# A nanobody against a response regulator receiver domain

How can a binder grip a proline-rich loop, the edge of a strand and a helix bearing both kinds of charge? Nonpolar side chains need cover, while backbone groups and charges need partners to replace the water they lose. This is the problem posed by a site on a response regulator receiver domain-containing protein from Burkholderiaceae.

Target: MLSVLMVEDEKGTAASWQAMCEMRGYATFSAANGKAALGILLANEVDVVVADRKMPDMSGCDLCYSLRNDRRLAEVVFILVSDDPSPPAFLYCDAILHKPLAASMLISEIDRIVAERDVNGRRKAARVAGLRY

Starting nanobody: QVQLVESGGGLVQAGGSLRLSCAASGRTSGIEVYGWFRQAPGKERDIVAAIYVSDGSTYYADSVKGRFTISRDNAKNTVYLQMNSLKPEDTAVYYCNALERLGSTNNYRISWGQGTQVTVSS

This is the structural model for those sequences.
């Protein structure tokens, strides 16, 4: 079962994103800011982060940068949610989804990225173990 | 779906040159930006260079300006990083990425390669 962390300071919005993922069968966590998000990431197995680009203190981009530079967290899927039509200057995340966040778009991007990683992981393991795939 | 494969890494003496390649395959028509990033052991992953598909404009980190050149071969869907006057501090794993706009929306996908090692000996 995948676990998804929502990072969003507006509680109604965070609950909406959680509901989208829970209806797909994913477990969810939420954090109101980047510091709380890092605490959850270090204490739990989180597969996907969905974070608002604009947050006080630590932006979604800064959070993503922090994950990519921590060996324990570097492989976590990161989806940025933005109301800015321009992409950020530094592209460390796996996808950028525009507000308002559509459930179909969020779930399809999570499923796509995870499926790509499963196939790559399965292919690599099969080569090492000599298993057929 | 976009897949990226880096090549051209290796061991080179200080002052030498290498050319990295990033071959893009799959549905590449929506790609708007290619980038090169690097990460040395114990250091943060940082942008090195980027190229915008629409007008060919480029970005370079200050540490590589004048030594590195990013370019693109439109016919081959391949992006290059020409690295000249290499220094030991350029030693890192180099990653290619691509920013793809999804249709006519403001939704984007980012694809990453697996990385290629560059080692610069003194």
């Amino acid at each position: 079962m995948l676990s998804v962390l929502m990072v969003e300071d507006e509680k109604g919005t965070a609950a909406s994103w959680q509901a989208m993922c829970e209806m797909r069968g994913y477990a969810t966590f939420s954090a109101a800011n980047g510091k709380a998000a890092l605490g959850i990431l270090l204490a739990n197995e989180v597969d996907v982060v969905v974070a608002d680009r604009k947050m006080p203190d630590m932006s979604g981009c800064d959070l993503c940068y922090s994950l990519r530079n921590d060996r324990r967290l570097a492989e976590v899927v990161f989806i940025l949610v933005s109301d800015d039509p321009s992409p950020p200057a530094f592209l460390y995340c796996d996808a950028i989804l525009h507000k308002p966040l559509a459930a179909s778009m969020l779930i399809s991007e999570i499923d796509r990225i995870v499926a790509e990683r499963d196939v790559n992981g399965r292919r690599k393991a099969a080569r090492v173990a000599g298993l057929r795939y | 779906q976009v897949q990226l494969v880096e090549s051209g890494g290796g061991l080179v003496q200080a002052g030498g040159s290498l050319r990295l390649s990033c071959a893009a395959s799959g549905r590449t028509s929506g790609i708007e930006v290619y980038g090169w990033f690097r990460q040395a052991p114990g250091k943060e992953r940082d942008i090195v260079a980027a190229i915008y598909v629409s007008d060919g404009s480029t970005y370079y980190a200050d540490s590589v300006k004048g030594r590195f050149t990013i370019s693109r071969d439109n016919a081959k869907n391949t992006v290059y990083l020409q690295m000249n006057s290499l220094k030991p501090e350029d030693t890192a794993v180099y990653y290619c990425n691509a920013l793809e706009r999804l249709g006519s929306t403001n939704n984007y996908r980012i694809s990453w390669g697996q990385g290629t090692q560059v080692t610069v000996s003194s």

All structures and effects on binding here are computed rather than measured. Numbering is sequential along each chain, not by an antibody scheme.

At the start, the binder's CDR3 loop pairs backbone to backbone with target Asp94 and Ile96, while its framework meets target Tyr65, Asn69, Phe90 and Tyr92. Every swap is in the binder, and each mutant is compared with the incumbent, the best design so far.

## Around the proline-rich loop

Is Asn106Tyr a better binder, a worse binder or equivalent?

Prediction: About equivalent, so the incumbent stays. Binder Asn106 rests against target Pro85 and His98, whereas tyrosine keeps only Pro85. Elsewhere the binder gains packing on target Leu91 and loses it on Phe90, changes that may roughly cancel.

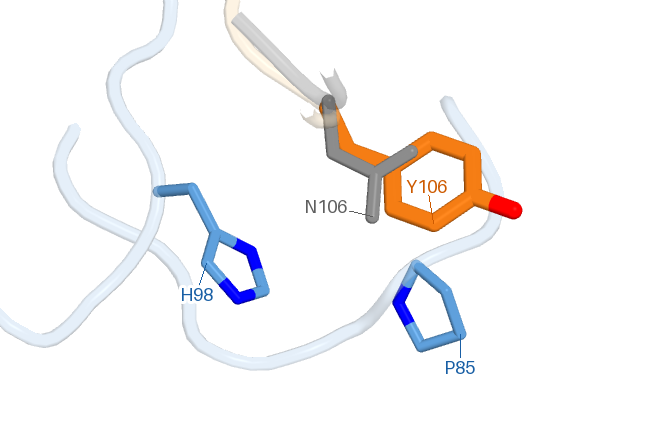
Asn106Tyr beside target Pro85 and His98, with the old side chain gray, the new one orange and target residues blue. The close-ups each come from a single predicted structure, whose polar contacts are dashed; a bond that most other predictions lack is treated as absent in the text.

Should Asn97Leu be considered a downgrade?

Prediction: No, an upgrade, and it becomes the incumbent. In CDR3, binder Asn97 hydrogen-bonds to the backbone of target Leu91, and leucine replaces that bond with nonpolar packing on the same residue. Binder Ile47 also gains a backbone hydrogen bond to target Tyr92, while other framework contacts lapse. The benefit may therefore come from the surrounding adjustment as much as from leucine itself.

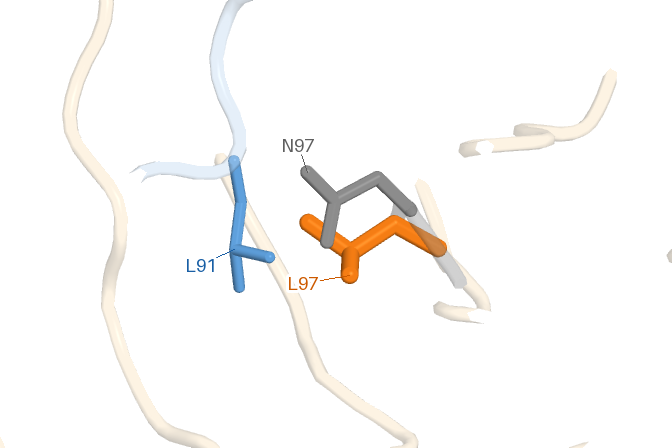
Asn97Leu beside target Leu91.

Does Leu99Met/Tyr108Arg disrupt association with the target?

Prediction: No, association is promoted, and both swaps are kept. Binder residue 99 moves from target Pro88 and Leu91 to Ala89. Where Tyr108 lay against target Pro88, arginine lies against Pro87 and hydrogen-bonds to the Pro85 backbone, preserving the pairing with Ile96. Its long chain and polar tip plausibly suit a loop offering both proline rings and carbonyls. The pose also shifts, bringing binder Val33 onto target Ala89 and Leu91, and neither swap can be credited alone.

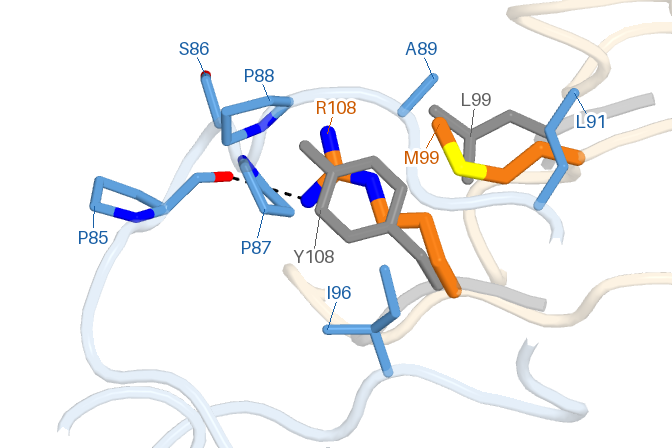
Leu99Met/Tyr108Arg with target Pro85 through Ala89, Leu91 and Ile96.

Is Val33Ala beneficial for engaging the target?

Prediction: No, it is detrimental, and valine stays. In CDR1, binder Val33 covers target Ala89 and Leu91. Alanine makes no lasting contact, and binder Met99 loses Ala89 too. A lone methyl group seems too short to fill this nonpolar patch.

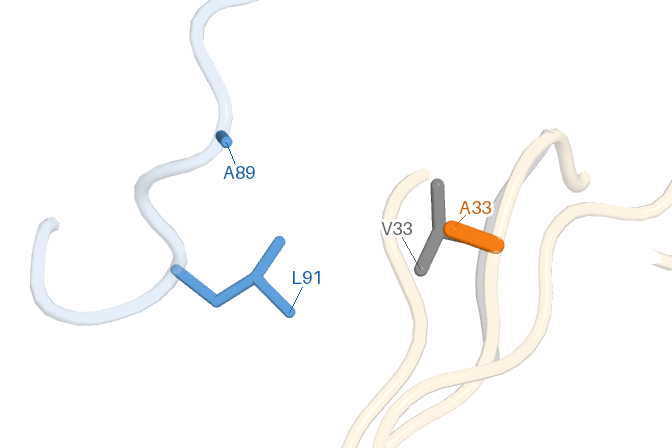
Val33Ala beside target Ala89 and Leu91.

## CDR1 and the CDR3 strand

Is Gly35Trp/Arg109Tyr bad news for binding?

Prediction: Yes, very bad news, and the pair is dropped. No reliable pose emerges. Binder Arg109 forms a salt bridge with target Glu109 and packs against target Arg112 despite their like charges. Tyrosine cannot supply that bridge. Binder Gly35 has no steady target contact, but tryptophan there could crowd the nanobody's own side chains, so either swap may be responsible.

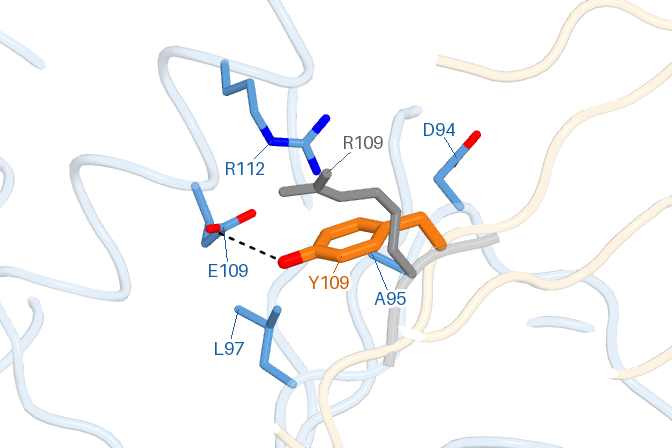
Arg109Tyr with target Asp94, Ala95, Leu97, Glu109 and Arg112.

Is Asn107Gln/Arg108Asn better, worse or equivalent?

Prediction: Far worse, and it is set aside without a dependable pose. Binder Asn107 hydrogen-bonds to the backbone of target His98 and packs on target Leu97 and Met105. Glutamine's extra carbon may misplace the amide, while asparagine at 108 may fall short of the Pro85 backbone that arginine reaches.

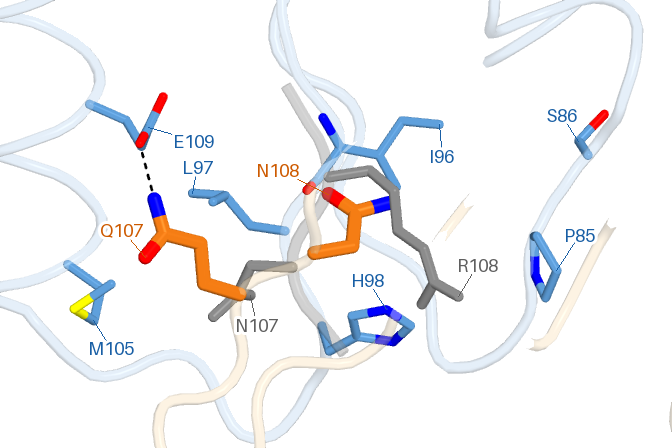
Asn107Gln/Arg108Asn with target Pro85, Ile96, Leu97, His98 and Met105.

Is Val33Ile/Arg109Ser a downgrade from the incumbent?

Prediction: Yes, a large one, so neither swap is kept. The binder's placement becomes uncertain. Serine has neither the charge nor the length to bridge to target Glu109. Isoleucine adds bulk where valine meets target Ala89 and Leu91, but its own effect cannot be separated out.

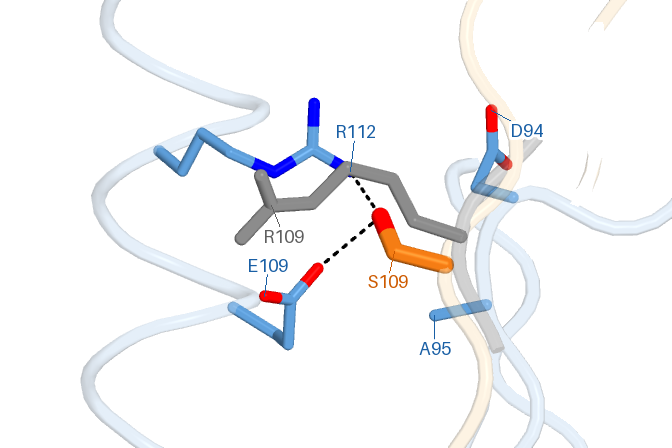
Arg109Ser with target Asp94, Ala95, Glu109 and Arg112.

## CDR2, CDR3 and the surfaces they face

Does Ala50Met disrupt association?

Prediction: No, association is promoted, and this mutant becomes the incumbent. In CDR2, binder Ala50 only grazes target Leu91, whereas methionine packs against it. Binder Phe37 and Ile110 also gain contact with Leu91 as Val33 and Ile47 lose it. A longer, flexible nonpolar chain appears to fill space that alanine left open.

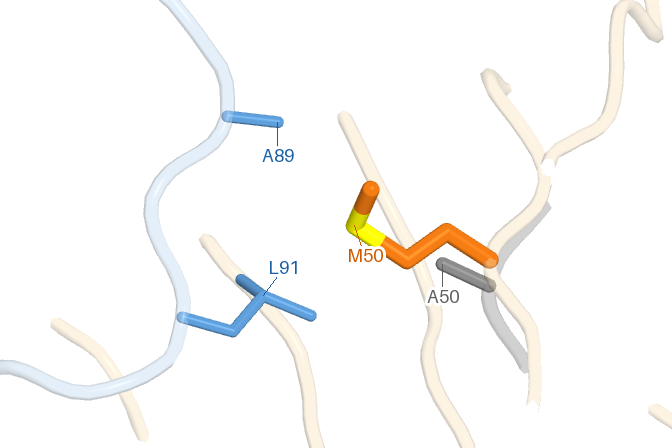
Ala50Met beside target Ala89 and Leu91.

Can Leu102Arg/Arg109Tyr be regarded as beneficial?

Prediction: No, it is highly detrimental and is discarded. Binder Leu102 in CDR3 just brushes Met105 and Glu109 on the target's helix. An arginine there might in principle replace the salt bridge removed at binder position 109, but no credible pose appears. Moving the charge evidently fails to rescue this combination.

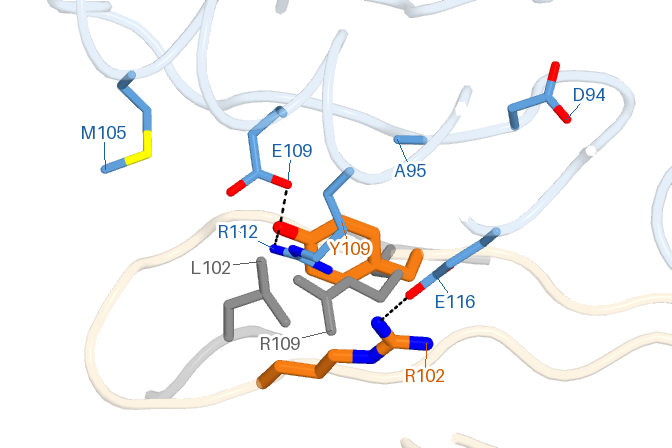
Leu102Arg/Arg109Tyr with target Met105, Glu109, Arg112 and Glu116.

Is Tyr52Trp/Asn106Thr bad news for the binder?

Prediction: Yes, very bad news, and the incumbent holds. Tryptophan in CDR2 still meets target Ala89, and threonine still meets Pro85 and His98. Binder Phe37 loses target Leu91 and Tyr92, while Ile47 gains Leu91. These modest changes do not explain so large a decline.

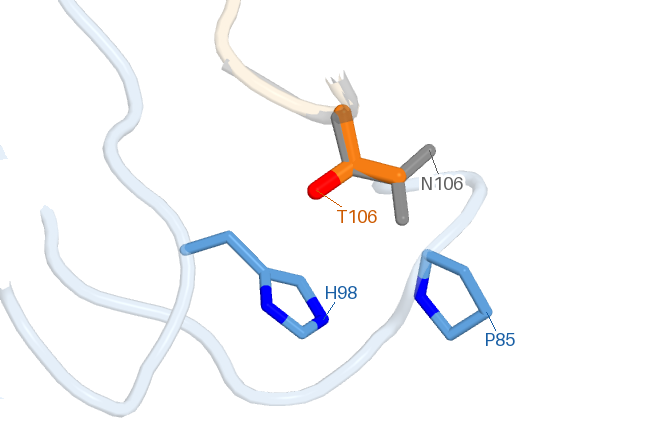
Asn106Thr beside target Pro85 and His98.

Does Ile110Leu make a better, worse or equivalent binder?

Prediction: A far worse one, so isoleucine stays. Both isomers pack on target Leu91, Cys93, Asp94 and Ala95 and pair with the Asp94 backbone. Binder Val33 and Met99 lose target Ala89, but Met50 picks it up, so the contacts leave the penalty largely unexplained. One possibility is that isoleucine, branched close to the backbone, better supports an extended strand.

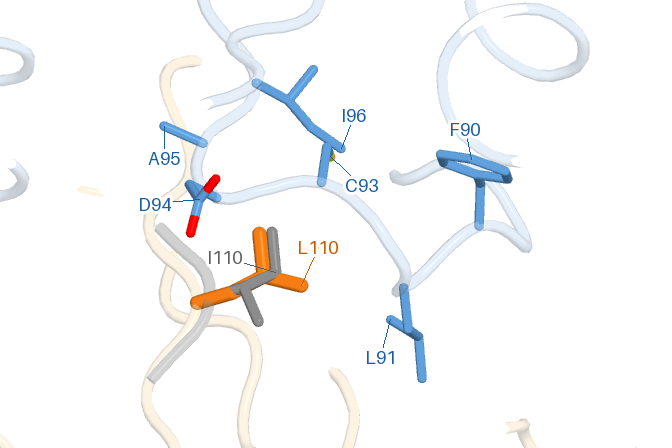
Ile110Leu with target Phe90, Leu91 and Cys93 through Ile96.

Should Tyr52Leu/Asn107Trp count as a downgrade?

Prediction: Yes, a severe one, and it is rejected with no trustworthy pose. Leucine removes the binder ring that rests on target Ala89. Tryptophan replaces the small amide bonded to the target His98 backbone with a bulky ring system, which may not fit beside the strand.

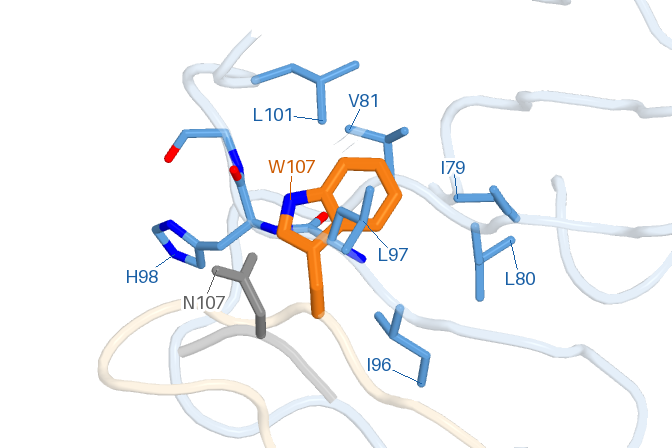
Asn107Trp laid onto the earlier design's pose, with target Val81, Ile96, Leu97, His98 and Leu101.

## Along the strand edge

Does Arg109Ser/Ile110Leu disrupt association?

Prediction: Yes, severely, and the incumbent remains. The complex cannot be modelled with confidence. Leucine at binder position 110 is already costly by itself, and serine additionally removes the bridge to target Glu109. This pair therefore says little about serine alone.

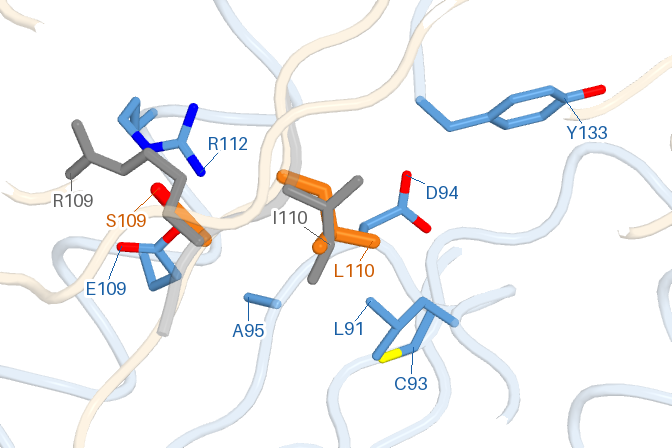
Arg109Ser/Ile110Leu with target Leu91, Cys93, Asp94, Ala95, Glu109 and Arg112.

Is Asn107Leu/Arg108Tyr beneficial for engagement?

Prediction: No, it is strongly detrimental and is not kept. No convincing pose results. Leucine resembles asparagine in size, but its side chain cannot hydrogen-bond to target His98, and tyrosine gives up arginine's link to target Pro85. Since the starting design accommodates Tyr108, suspicion falls partly on leucine, though the pose has since shifted.

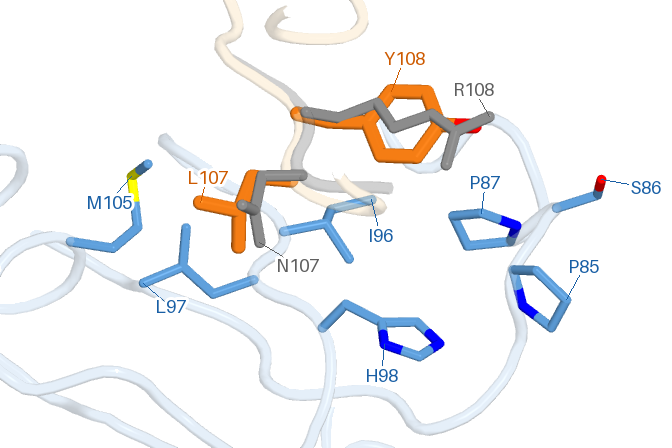
Asn107Leu/Arg108Tyr laid onto the earlier design's pose, with target Pro85, Pro87, Ile96, Leu97 and His98.

Is Asn106Pro bad news for binding?

Prediction: Yes, it is bad news, so asparagine stays. Proline keeps the contacts with target Pro85 and His98. Farther away, binder Phe37 loses target Leu91 and Tyr92, while framework hydrogen bonds to target Tyr65 and Asn69 return. Proline's rigid backbone may alter how CDR3 seats the rest of the nanobody.

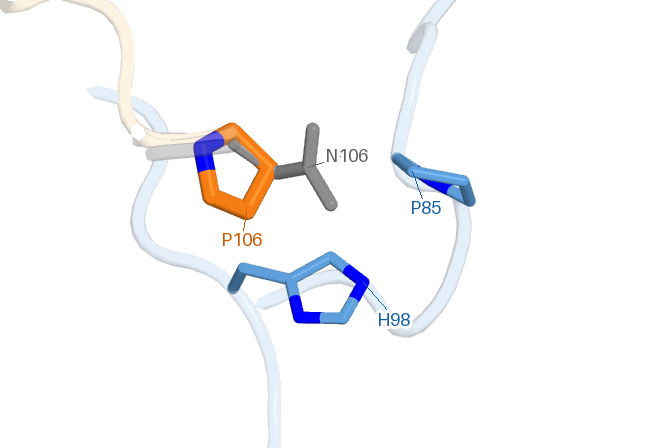
Asn106Pro beside target Pro85 and His98.

Is Val53Trp/Arg108Tyr better, worse or equivalent?

Prediction: Far worse, with no well-defined pose, and it is dropped. Binder Val53 in CDR2 makes no regular target contact, so tryptophan may act indirectly by disturbing the loop. Tyrosine again removes the arginine that reaches target Pro85 and Pro87, but the blame cannot be divided.

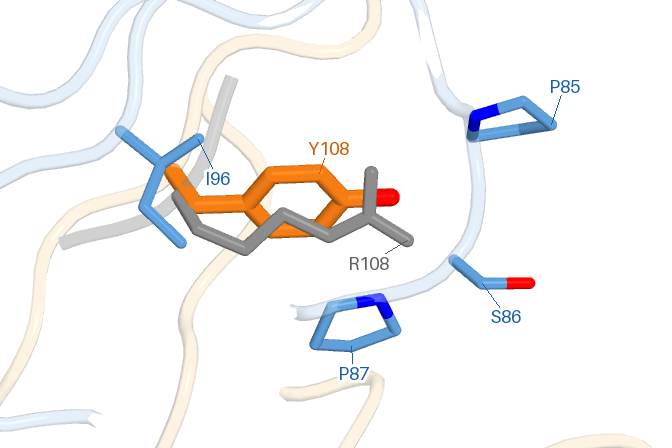
Arg108Tyr with target Pro85, Ser86, Pro87 and Ile96.

## The loop and the helix

Is Leu97Asn/Leu102Ile a downgrade?

Prediction: No, an upgrade, and both swaps enter the incumbent. Binder Leu97 now hardly meets target Leu91, whereas the restored asparagine packs on it and hydrogen-bonds to its backbone. Ile102 settles against target Met105 and Glu109, which leucine only skimmed. Either swap could supply the gain. Given leucine's earlier success, the preference at binder position 97 may depend on its neighbours.

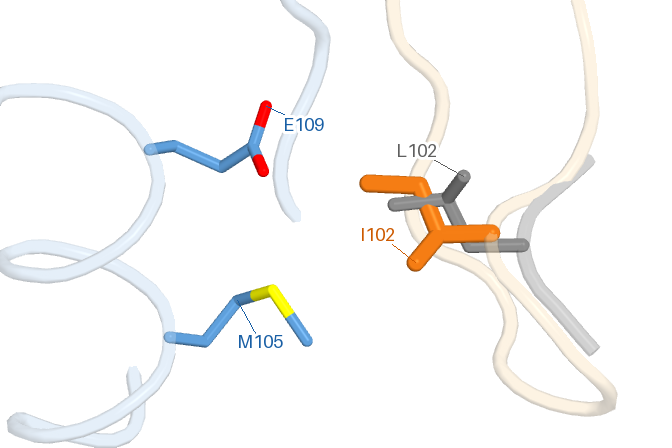
Leu102Ile beside target Met105 and Glu109.

Does Met50Ile/Arg109Asn disrupt association?

Prediction: Yes, greatly, and neither swap is retained. The pose is unresolved. Isoleucine is shorter and stiffer than the methionine spanning target Ala89 and Leu91, and neutral asparagine cannot form the salt bridge to target Glu109. Both losses could contribute.

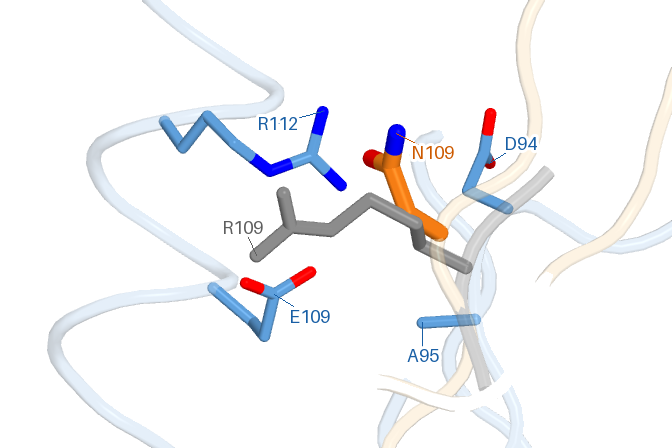
Arg109Asn laid onto the earlier design's pose, with target Asp94, Ala95, Glu109 and Arg112.

## What this target wants

The best design carries Ala50Met/Leu99Met/Leu102Ile/Tyr108Arg, with Asn97 restored. It has a confidently modelled interface and is predicted to bind far better than the start.

Final nanobody: QVQLVESGGGLVQAGGSLRLSCAASGRTSGIEVYGWFRQAPGKERDIVAMIYVSDGSTYYADSVKGRFTISRDNAKNTVYLQMNSLKPEDTAVYYCNAMERIGSTNNRRISWGQGTQVTVSS

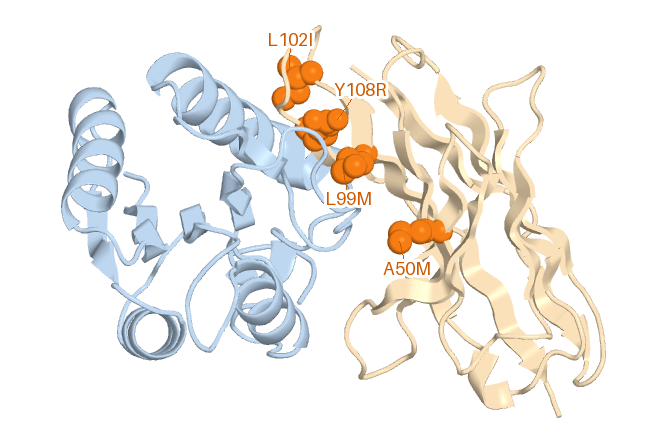
The final complex, with the target pale blue, the binder pale orange and side chains that differ from the start shown as orange spheres.

The predictions favor nonpolar cover over target Ala89 and Leu91, supplied by binder Val33, Phe37, Met50, Tyr52 and Met99. Single swaps support valine over alanine at 33 and methionine over alanine at 50. Binder position 97 can meet Leu91 through packing or a hydrogen bond, depending on context, while Asp46 and Ile47 hold target Tyr92.

They also favor a CDR3 strand paired with target Ile96 and Asp94. Along it, the best design has a small amide at binder position 107 for the target His98 backbone, a long hydrogen-bond donor at 108 for Pro85, a positive charge at 109 for Glu109, and isoleucine at 110. Nearby, binder Ile102 adds packing on the target's helix.

On these predictions, the swaps to avoid are alanine at binder position 33, proline at 106 and leucine at 110. Every mutant replacing Asn107, Arg108 or Arg109 also loses its modelled pose, although each carries a second swap, so keeping those residues is prudent rather than proven essential.